Researcher: The target is a glutathione-dependent peroxiredoxin from Gammaproteobacteria, and the sequence may be one domain of it.

Target sequence: MLFAVPGAFTPTCSAKHLPGYVEHFEQFRKRGIEVLCTAVNDPFVMQAWGRSQLIPDGLHLLPDGNAELARALGLEIDASGSGMGLRSRRYALYADDAVVKALFVEEPGEFKVSAADYVLQHLPD

Starting minibinder, the first baseline: QNFFIFINEDIFQVLVIVETEFGTFFLNLNASELIRRLRERRGLSEEDRREARREIREEARRRAREILRRQ

Predicted structure:
């Protein structure tokens, strides 16, 4: 499970999105699902954000500071209006044995379908 | 090093995320032939499909290492 946030330290990301995956981490682990979090932030910002959160061992924070992953997925967004530059849309991507099975992409400003509890209830077989 | 591999069959994309002590690397492999190998085995047993996915993962790792070595 790879989930993406628009930015480290932003309100929803820090208060809800990442904490939701931390809270549900054991459920992913019991199913053999790796949990990866990515954001368009440099490694230093991501490290500081990881320290500010109580992330479990095995939850990976992946700095996409150049938006390479966001662009490869076609999920980049121009957040210049908010002073954030190029960022990633909020999403969760599920792969089983490396094969992509589902992509849960939020509409702008929404937080529902990429949340940990939602994706756990909607995993395809 | 940790390798996280995502095979998107619909768009013939293999993404490789390499987590190292020196940084995280994101590689978008042009790997249409690897995806074709996987598709050719769709009609086989689950064991044969699993073996095909393992072979593709190993090849994707080899290509990722070579790309990173050249940088």
């Amino acid at each position: 499970m790879l989930f993406a946030v628009p930015g480290a330290f932003t309100p929803t990301c820090s208060a809800k999105h990442l904490p939701g995956y931390v809270e549900h981490f054991e459920q992913f682990r019991k199913r053999g699902i790796e949990v990866l979090c990515t954001a368009v932030n440099d490694p230093f910002v991501m490290q500081a954000w990881g320290r500010s959160q109580l992330i479990p061992d095995g939850l990976h924070l992946l700095p996409d500071g150049n938006a390479e992953l966001a662009r490869a997925l076609g999920l980049e967004i121009d957040a210049s209006g908010s002073g954030m530059g190029l960022r990633s849309r909020r999403y969760a991507l599920y792969a089983d044995d490396a094969v992509v099975k589902a992509l849960f992409v939020e509409e702008p400003g929404e937080f529902k379908v990429s949340a940990a509890d939602y994706v756990l209830q909607h995993l395809p077989d | 090093q940790n390798f996280f591999i995502f095979i998107n069959e619909d768009i013939f994309q293999v993404l490789v995320i390499v987590e190292t002590e020196f940084g995280t690397f994101f590689l978008n492999l042009n790997a249409s032939e690897l995806i074709r190998r996987l598709r050719e085995r769709r009609g086989l047993s689950e064991e044969d499909r699993r073996e095909a996915r393992r072979e593709i993962r190993e090849e994707a790792r080899r290509r990722a290492r070579e790309i990173l070595r050249r940088q």

The poses and the verdicts on binding alike are computed estimates of interface quality, and no experiment backs them. Take I11K with F22N first, two substitutions in binder loops. What do they do?

Modeller: Predicted binding is essentially unchanged, so the baseline keeps I11 and F22. Neither original side chain has a steady contact with the target. K11 gains a modelled H-bond to the backbone of target L73, while N22 still touches nothing steadily. One new polar contact at the edge probably adds too little to matter.

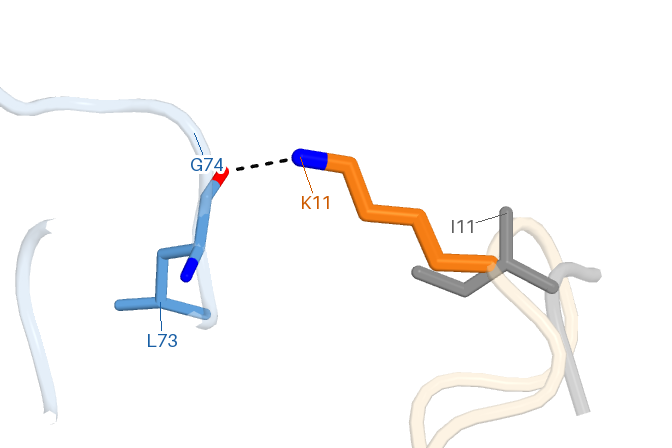
Close-up of I11K, with the old side chain in gray, the new one in orange, and target L73 and G74 in blue. In every panel, a dashed line is a polar contact in that particular model; a bond that most other predictions lack is treated as absent in the text.

Researcher: Next, N2R, L15G and F26Q, one on each of the three binder strands.

Modeller: The modelled interface deteriorates severely, and the baseline stands. Before the change, L15 packs against target L73, F26 covers L62, P63, D64 and L69, and N2 only grazes H60. Afterwards the binder can't be placed reliably, so no new contacts can be read. A likely reason is lost greasy surface, since glycine has no side chain and glutamine is polar, but the three substitutions aren't separated.

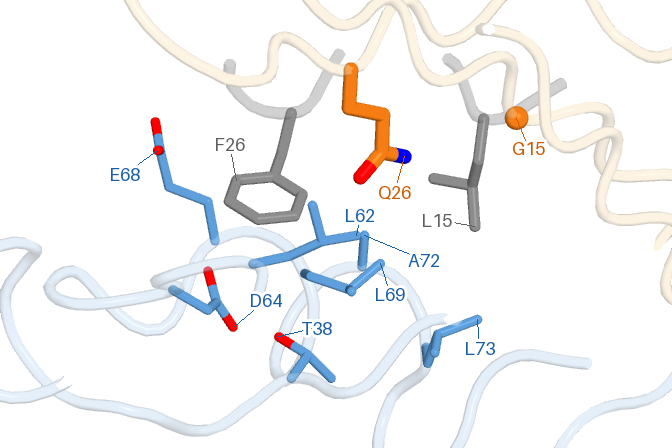
Close-up of L15G and F26Q, the variant laid onto the earlier design's pose, near target L62, L69, A72 and L73.

Researcher: And F6Y, I7V, E19W and R50L together?

Modeller: This is a far poorer predicted binder, and none of the four is kept. In the baseline, F6 on strand 1 fills a pocket of target L2, L36, L93, A95 and V100. Its neighbor I7 pairs backbone to backbone with A98 and V100, and its side chain rests on A98 and V99. E19 on strand 2 hydrogen-bonds to H60, while R50 on helix 2 lies at the fringe near D97. The variant has no trustworthy pose. Tyrosine's added hydroxyl may sit badly among those greasy residues, though any of the four could be to blame.

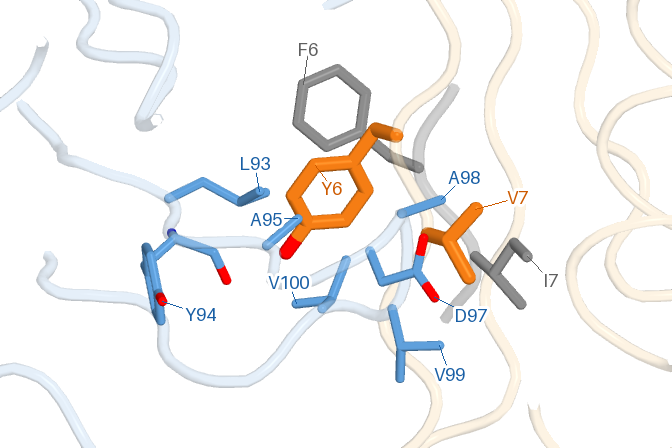
Close-up of F6Y and I7V, the variant laid onto the earlier design's pose, near target L93, A95, A98, V99 and V100.

Researcher: What about F4M, E9K, F26M and L38R?

Modeller: They are computed to be strongly unfavorable, so the baseline stays put. F4 on strand 1 packs against target E34, L36 and H60, and F26 on strand 3 against L62, P63, D64 and L69. E9 in a loop and L38 on helix 1 each make only slight contact with V99. The new contacts can't be resolved. Methionine is greasy but lacks an aromatic ring, which may cost something at both phenylalanine sites; the two new positive charges near V99 are also suspects.

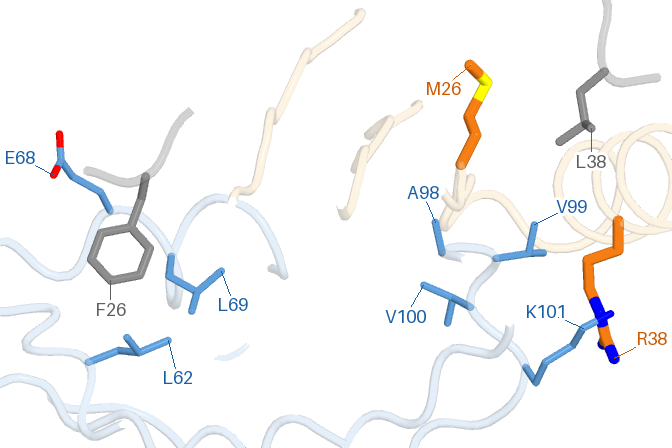
Close-up of F26M and L38R, the variant laid onto the earlier design's pose, near target L62, L69, V99 and V100.

Researcher: Now T20K and F22N, both in the loop between strands 2 and 3.

Modeller: No real change is predicted, and neither is carried forward. T20 and F22 have no steady contact to lose; K20 makes none, and N22 just brushes target P43. Small shifts occur elsewhere: I17 adds L69, T24 trades L62 for P63 and an H-bond to its backbone, F4 loses E34 and I5 loses A98. These gains and losses plausibly cancel.

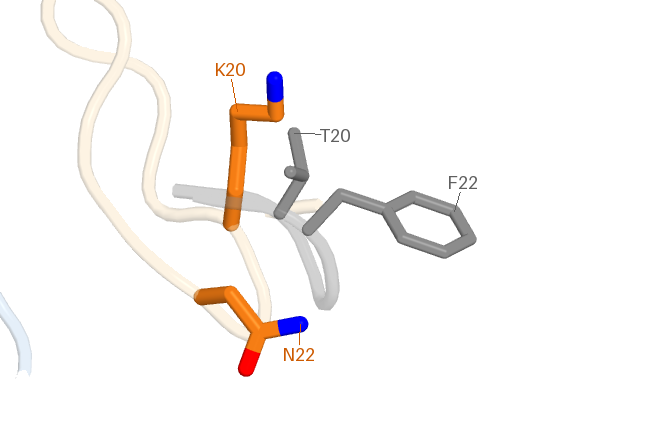
Close-up of T20K and F22N, the old binder laid onto the new pose, with no target residue close enough to be drawn.

Researcher: How do F6S, E9L, E19A and N28V fare?

Modeller: They are expected to reduce affinity greatly, and the baseline is retained. The variant loses its dependable pose. Serine is small and polar, so it probably can't fill the pocket F6 occupies between target L2, L36, L93, A95 and V100. Alanine also can't make E19's H-bond to H60. E9 touches V99 only lightly, and N28 on strand 3 packs on A72. The combination doesn't reveal how much each one costs.

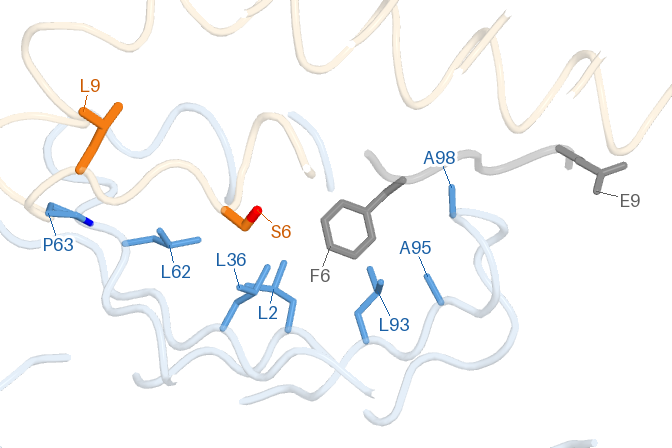
Close-up of F6S and E9L, the variant laid onto the earlier design's pose, near target L2, L36, L93, A95 and A98.

Researcher: Then E9W, E19H, R50Q and R53Q.

Modeller: The modelled interface holds level, and the baseline is left as it was. W9 packs more fully on target V99 than E9 does. H19 gives up the H-bond to H60 and rests on L62 instead. R53 on helix 2 has a salt bridge with D97 and packs on D97 and V99; Q53 replaces that with an H-bond to the D97 backbone. R50's slight touch on D97 disappears. Keeping a polar contact at D97 may be what limits the damage.

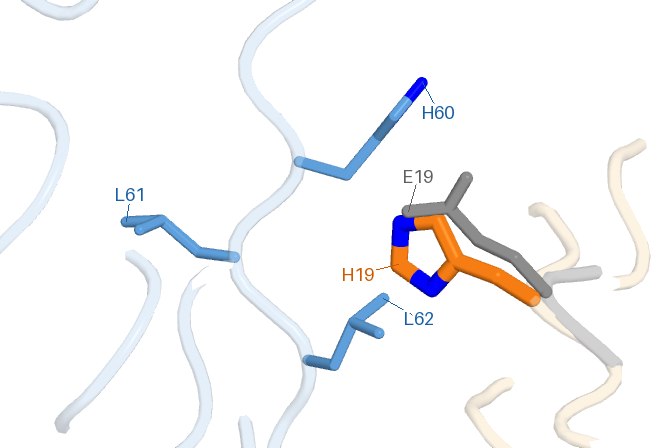
Close-up of E19H near target H60, L61 and L62.

Researcher: I11K again, this time with T20K and F25L?

Modeller: This variant is a better predicted binder, and all three substitutions enter the baseline. The contacts explain little of it. K11 again has an H-bond to the backbone of target L73, while position 20 and position 25, on strand 3, touch nothing steadily before or after. The unedited F22 now packs on P43 and F44, and I17 shifts from L62 to L69; F4 loses E34 and I5 loses A98. I11K and T20K each appear in a variant that breaks even, but always beside F22N, so the gain can't be assigned to F25L.

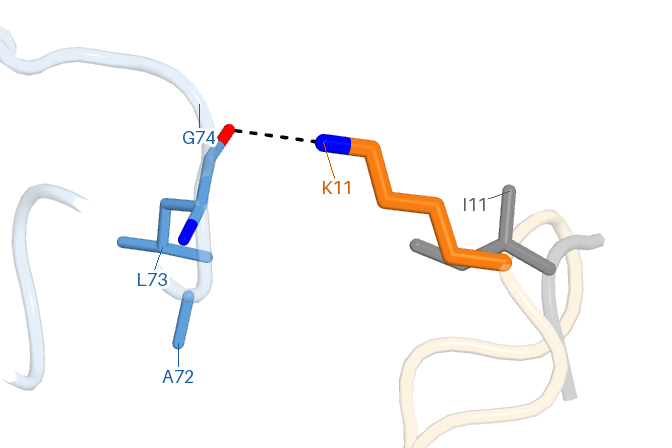
Close-up of I11K near target A72, L73 and G74.

Researcher: On that new baseline, what do I7P, F22N and R53I do?

Modeller: The modelled interface collapses, and the baseline doesn't change. I7 sits in a strand that pairs with the target through backbone H-bonds to A98 and V100. Proline has no backbone N-H and is a poor fit for such a strand, which is a probable cause. The variant also replaces F22, which packs on P43 and F44, and R53, which forms the salt bridge with D97. The new pose is too uncertain to apportion the loss.

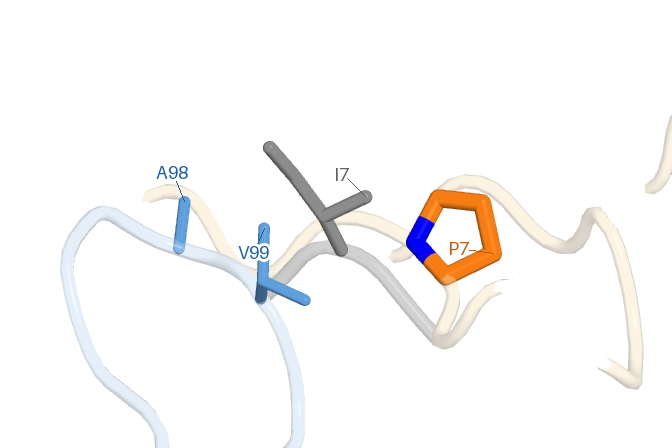
Close-up of I7P near target A98 and V99.

Researcher: And N2L, F22N and R53Q?

Modeller: They come out plainly unfavorable, and the baseline keeps its residues. L2 grazes target H60 just as N2 does. N22 loses F44 and keeps only a light touch on P43, while Q53 stays on V99 but no longer contacts D97. I5 regains A98 and I17 regains L62, without rescuing the result. Losing the charge pair at D97 is one plausible cost; losing the aromatic ring at 22 is another.

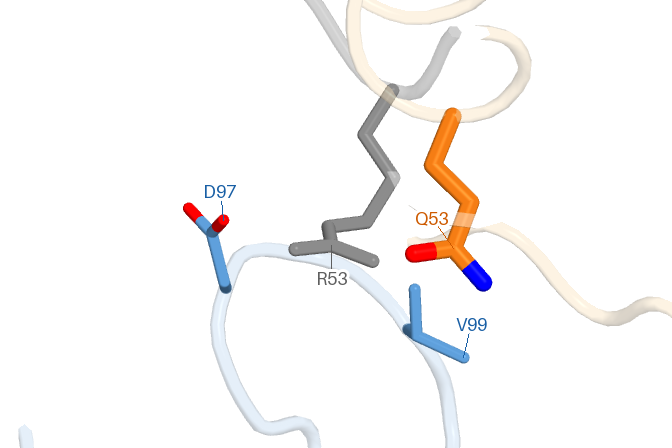
Close-up of R53Q near target D97 and V99.

Researcher: F4V, E19D, F26L and R53Q?

Modeller: A very large drop in affinity is expected, and nothing is adopted. Four contact sites change at once: F4 on target L36 and H60, E19 on H60 and L62, F26 on P63, D64, E68 and L69, and R53 on D97 and V99. No reliable pose remains. Every replacement is smaller than the original, so the binder may simply fill less of the surface, but the individual shares are unknown.

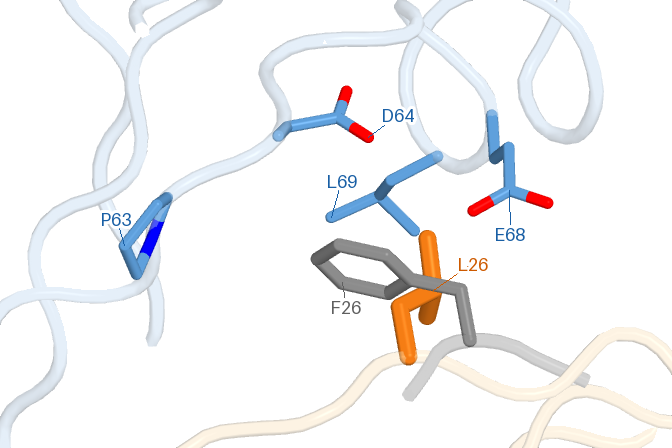
Close-up of F26L near target P63, D64, E68 and L69.

Researcher: Try just two loop substitutions, E9Q and G23E.

Modeller: The variant is a much poorer predicted binder, so E9 and G23 remain. The baseline contacts hardly account for this: E9 only skims target V99, and G23 only skims P43 and P63. The new pose is unreliable. Glutamate is far larger than glycine and charged, so it may not fit beside those two prolines, yet no variant tests G23E without E9Q.

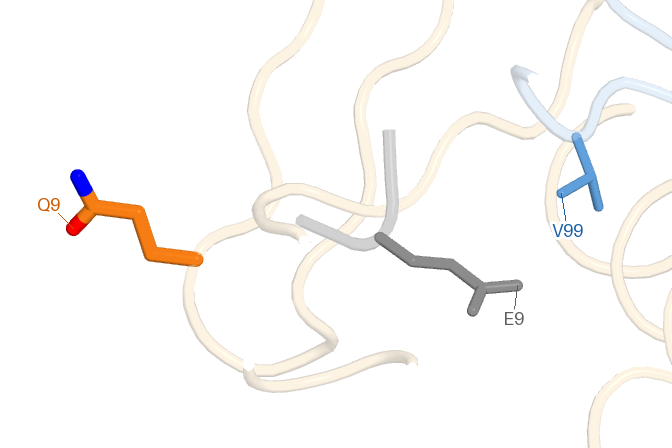
Close-up of E9Q, the variant laid onto the earlier design's pose, near target V99.

Researcher: What follows from F6L, E19Y, N28V and R53N?

Modeller: Predicted binding suffers heavily, and the baseline holds. Here the new contacts are readable. L6 still packs on target L93 and V100 but loses L2, L36 and A95. Y19 keeps L62 and loses H60, N53 loses D97 and only brushes V99, and V28 touches A72 less than N28 does. F4 also lets go of H60. New contacts from I5, N8 and L15 don't compensate. Leucine probably fills the pocket less well than phenylalanine, though it's one change of four.

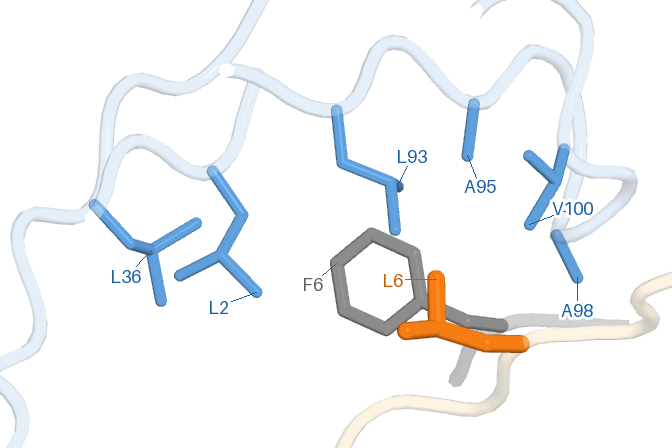
Close-up of F6L near target L2, L36, L93, A95 and V100.

Researcher: F4M, E9I and R57F?

Modeller: The computed interface is drastically worse, and all three are dropped. F4 packs on target L36 and H60, E9 has its slight contact with V99, and R57 on helix 2 holds a salt bridge with D97 while packing on A98. The variant's pose can't be trusted. Phenylalanine has no charge to pair with D97, a likely penalty, but F4M may contribute as well.

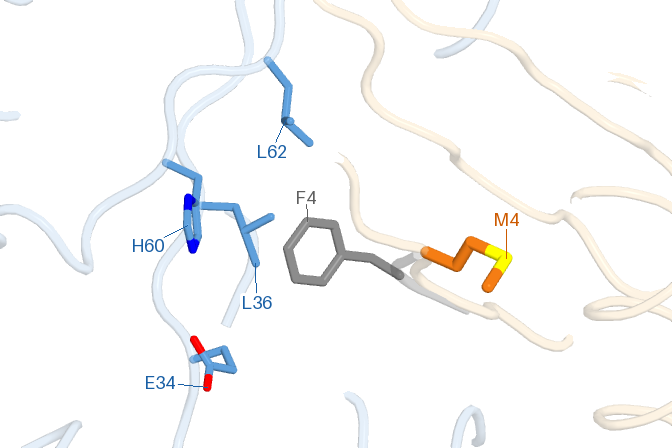
Close-up of F4M near target E34, L36, H60 and L62.

Researcher: Now E19V with R53Y.

Modeller: They are expected to reduce affinity, by a clear but not extreme margin, and the baseline survives. V19 still packs on target L62 but loses H60 and the H-bond to it. Y53 stays on V99 and loses D97. Contacts with E34, A98 and L62 appear elsewhere, while I7 loses V99 and I17 loses L69. Two polar partners, H60 and D97, go unanswered, which fits the decline without saying which matters more.

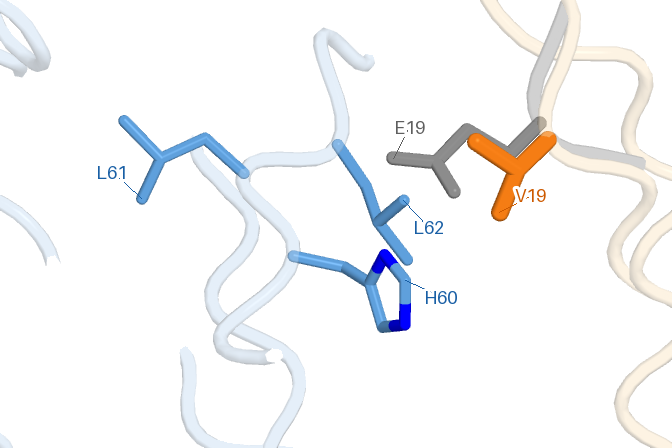
Close-up of E19V near target H60, L61 and L62.

Researcher: N28V with L29F, next to each other on strand 3?

Modeller: The modelled interface improves, and both join the baseline. V28 packs on target A72 as N28 does, and position 29 has no steady target contact either way. L15 moves from L73 to L69, I17 from L69 to L62, T24 gains L62, and Q13 loses its H-bond to the A72 backbone. A greasy valine plausibly suits A72 better than a polar asparagine. L29F came along with it, so the credit stays shared.

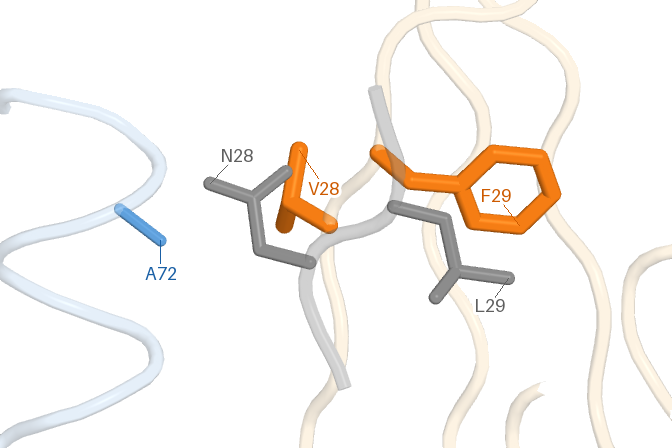
Close-up of N28V and L29F near target A72.

Researcher: E19L, F22Y and L38Y on this updated baseline?

Modeller: This is a far poorer predicted binder, and the baseline is untouched. L19 still packs on target H60 and L62, but the H-bond to H60 is gone. Y22 loses F44 and barely reaches P43, while Y38 brushes V99 as L38 does. Leucine can't hydrogen-bond through its side chain, a reasonable part of the answer, but the visible losses look small for so large a drop.

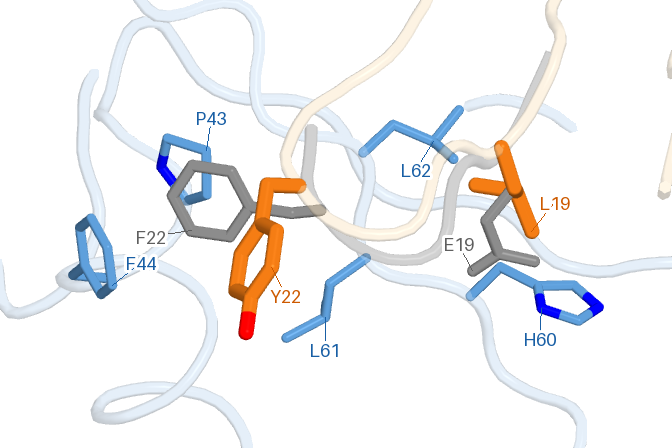
Close-up of E19L and F22Y near target P43, F44, H60 and L62.

Researcher: And F4I, F6I, F22Q and R53K?

Modeller: The set is computed to be unfavorable, so the phenylalanines and R53 stay. I4 keeps target L36 but loses H60. I6 keeps only L93 out of five contacts, and Q22 only skims F44. K53 preserves the salt bridge with D97 and the packing on V99. Three aromatic rings vanish together, and isoleucine is smaller than phenylalanine, so lost packing is the natural inference.

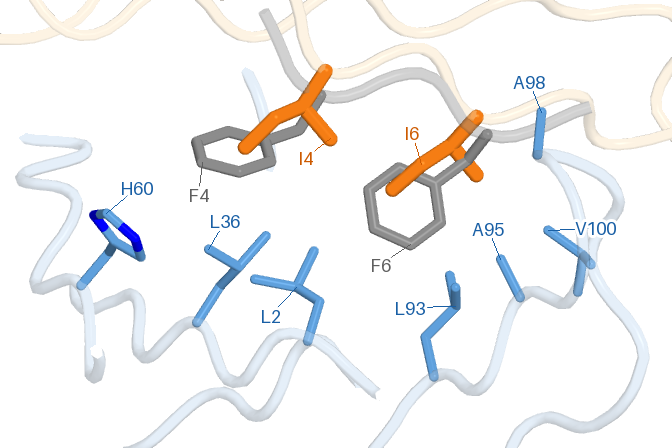
Close-up of F4I and F6I near target L2, L36, H60, L93, A95 and V100.

Researcher: What about D10E, F12N, R57K and E58R?

Modeller: The variant is a better predicted binder, and all four are taken into the baseline. Only position 57 meets the target directly: K57 keeps the salt bridge with D97 and now packs on it too. I5 also regains A98. Positions 10, 12 and 58 have no steady target contact before or after. Lysine keeps the positive charge that D97 calls for, but the contacts don't show which substitution brings the gain.

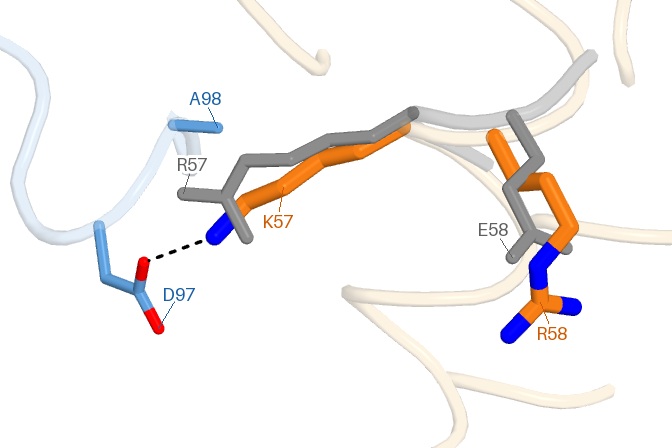
Close-up of R57K and E58R near target D97 and A98.

Researcher: Which design is best overall, and what does this target want from a binder?

Modeller: The best is this last baseline, predicted to be far better than the start. It carries D10E, I11K, F12N, T20K, F25L, N28V, L29F, R57K and E58R.

Final sequence: QNFFIFINEEKNQVLVIVEKEFGTLFLVFNASELIRRLRERRGLSEEDRREARREIKREARRRAREILRRQ

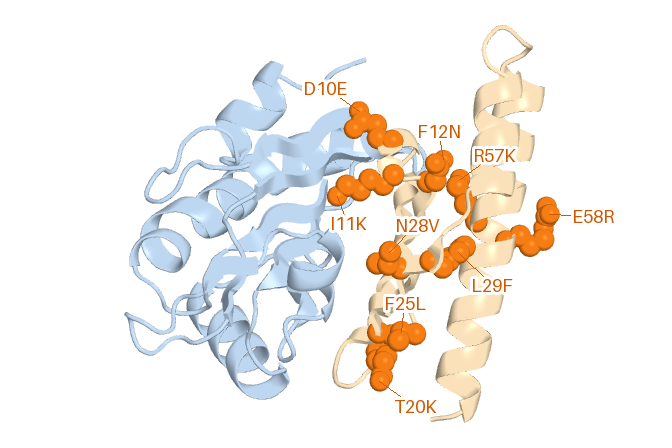
The whole final complex, target in pale blue and binder in pale orange, with side chains that differ from the start as orange spheres.

Researcher: And the lessons, position by position?

Modeller: Every variant combines substitutions, so these are leanings in the predictions, not isolated effects. They favor phenylalanine at binder 4 and 6, against target L36 and H60 and the pocket of L2, L36, L93, A95 and V100. Every replacement tried at either site falls in a losing variant. F26, over P63, D64 and L69, follows the same pattern. Greasy L15 and I17 support it around L62 and L69.

I7 should stay compatible with strand pairing to A98 and V100; proline is the one to avoid.

Position 19 wants a polar partner for H60. Glutamate is in every best design, histidine breaks even in one mix, and greasy replacements all sit in losing ones. Near D97, positive charge is favored: arginine at 53, and lysine or arginine at 57. Glutamine at 53 gives mixed results, and lysine there keeps the salt bridge but appears only in a losing set.

At 22, phenylalanine reaches P43 and F44 in the better designs, though asparagine costs nothing visible in the starting context. Valine at 28 suits A72, but can't offset damage elsewhere. G23E is best avoided, with its effect still tangled with E9Q.

Finally, most of the adopted substitutions lie away from the target. The predictions favor leaving the core contacts alone and varying the positions around them, even where the contacts don't explain the gain.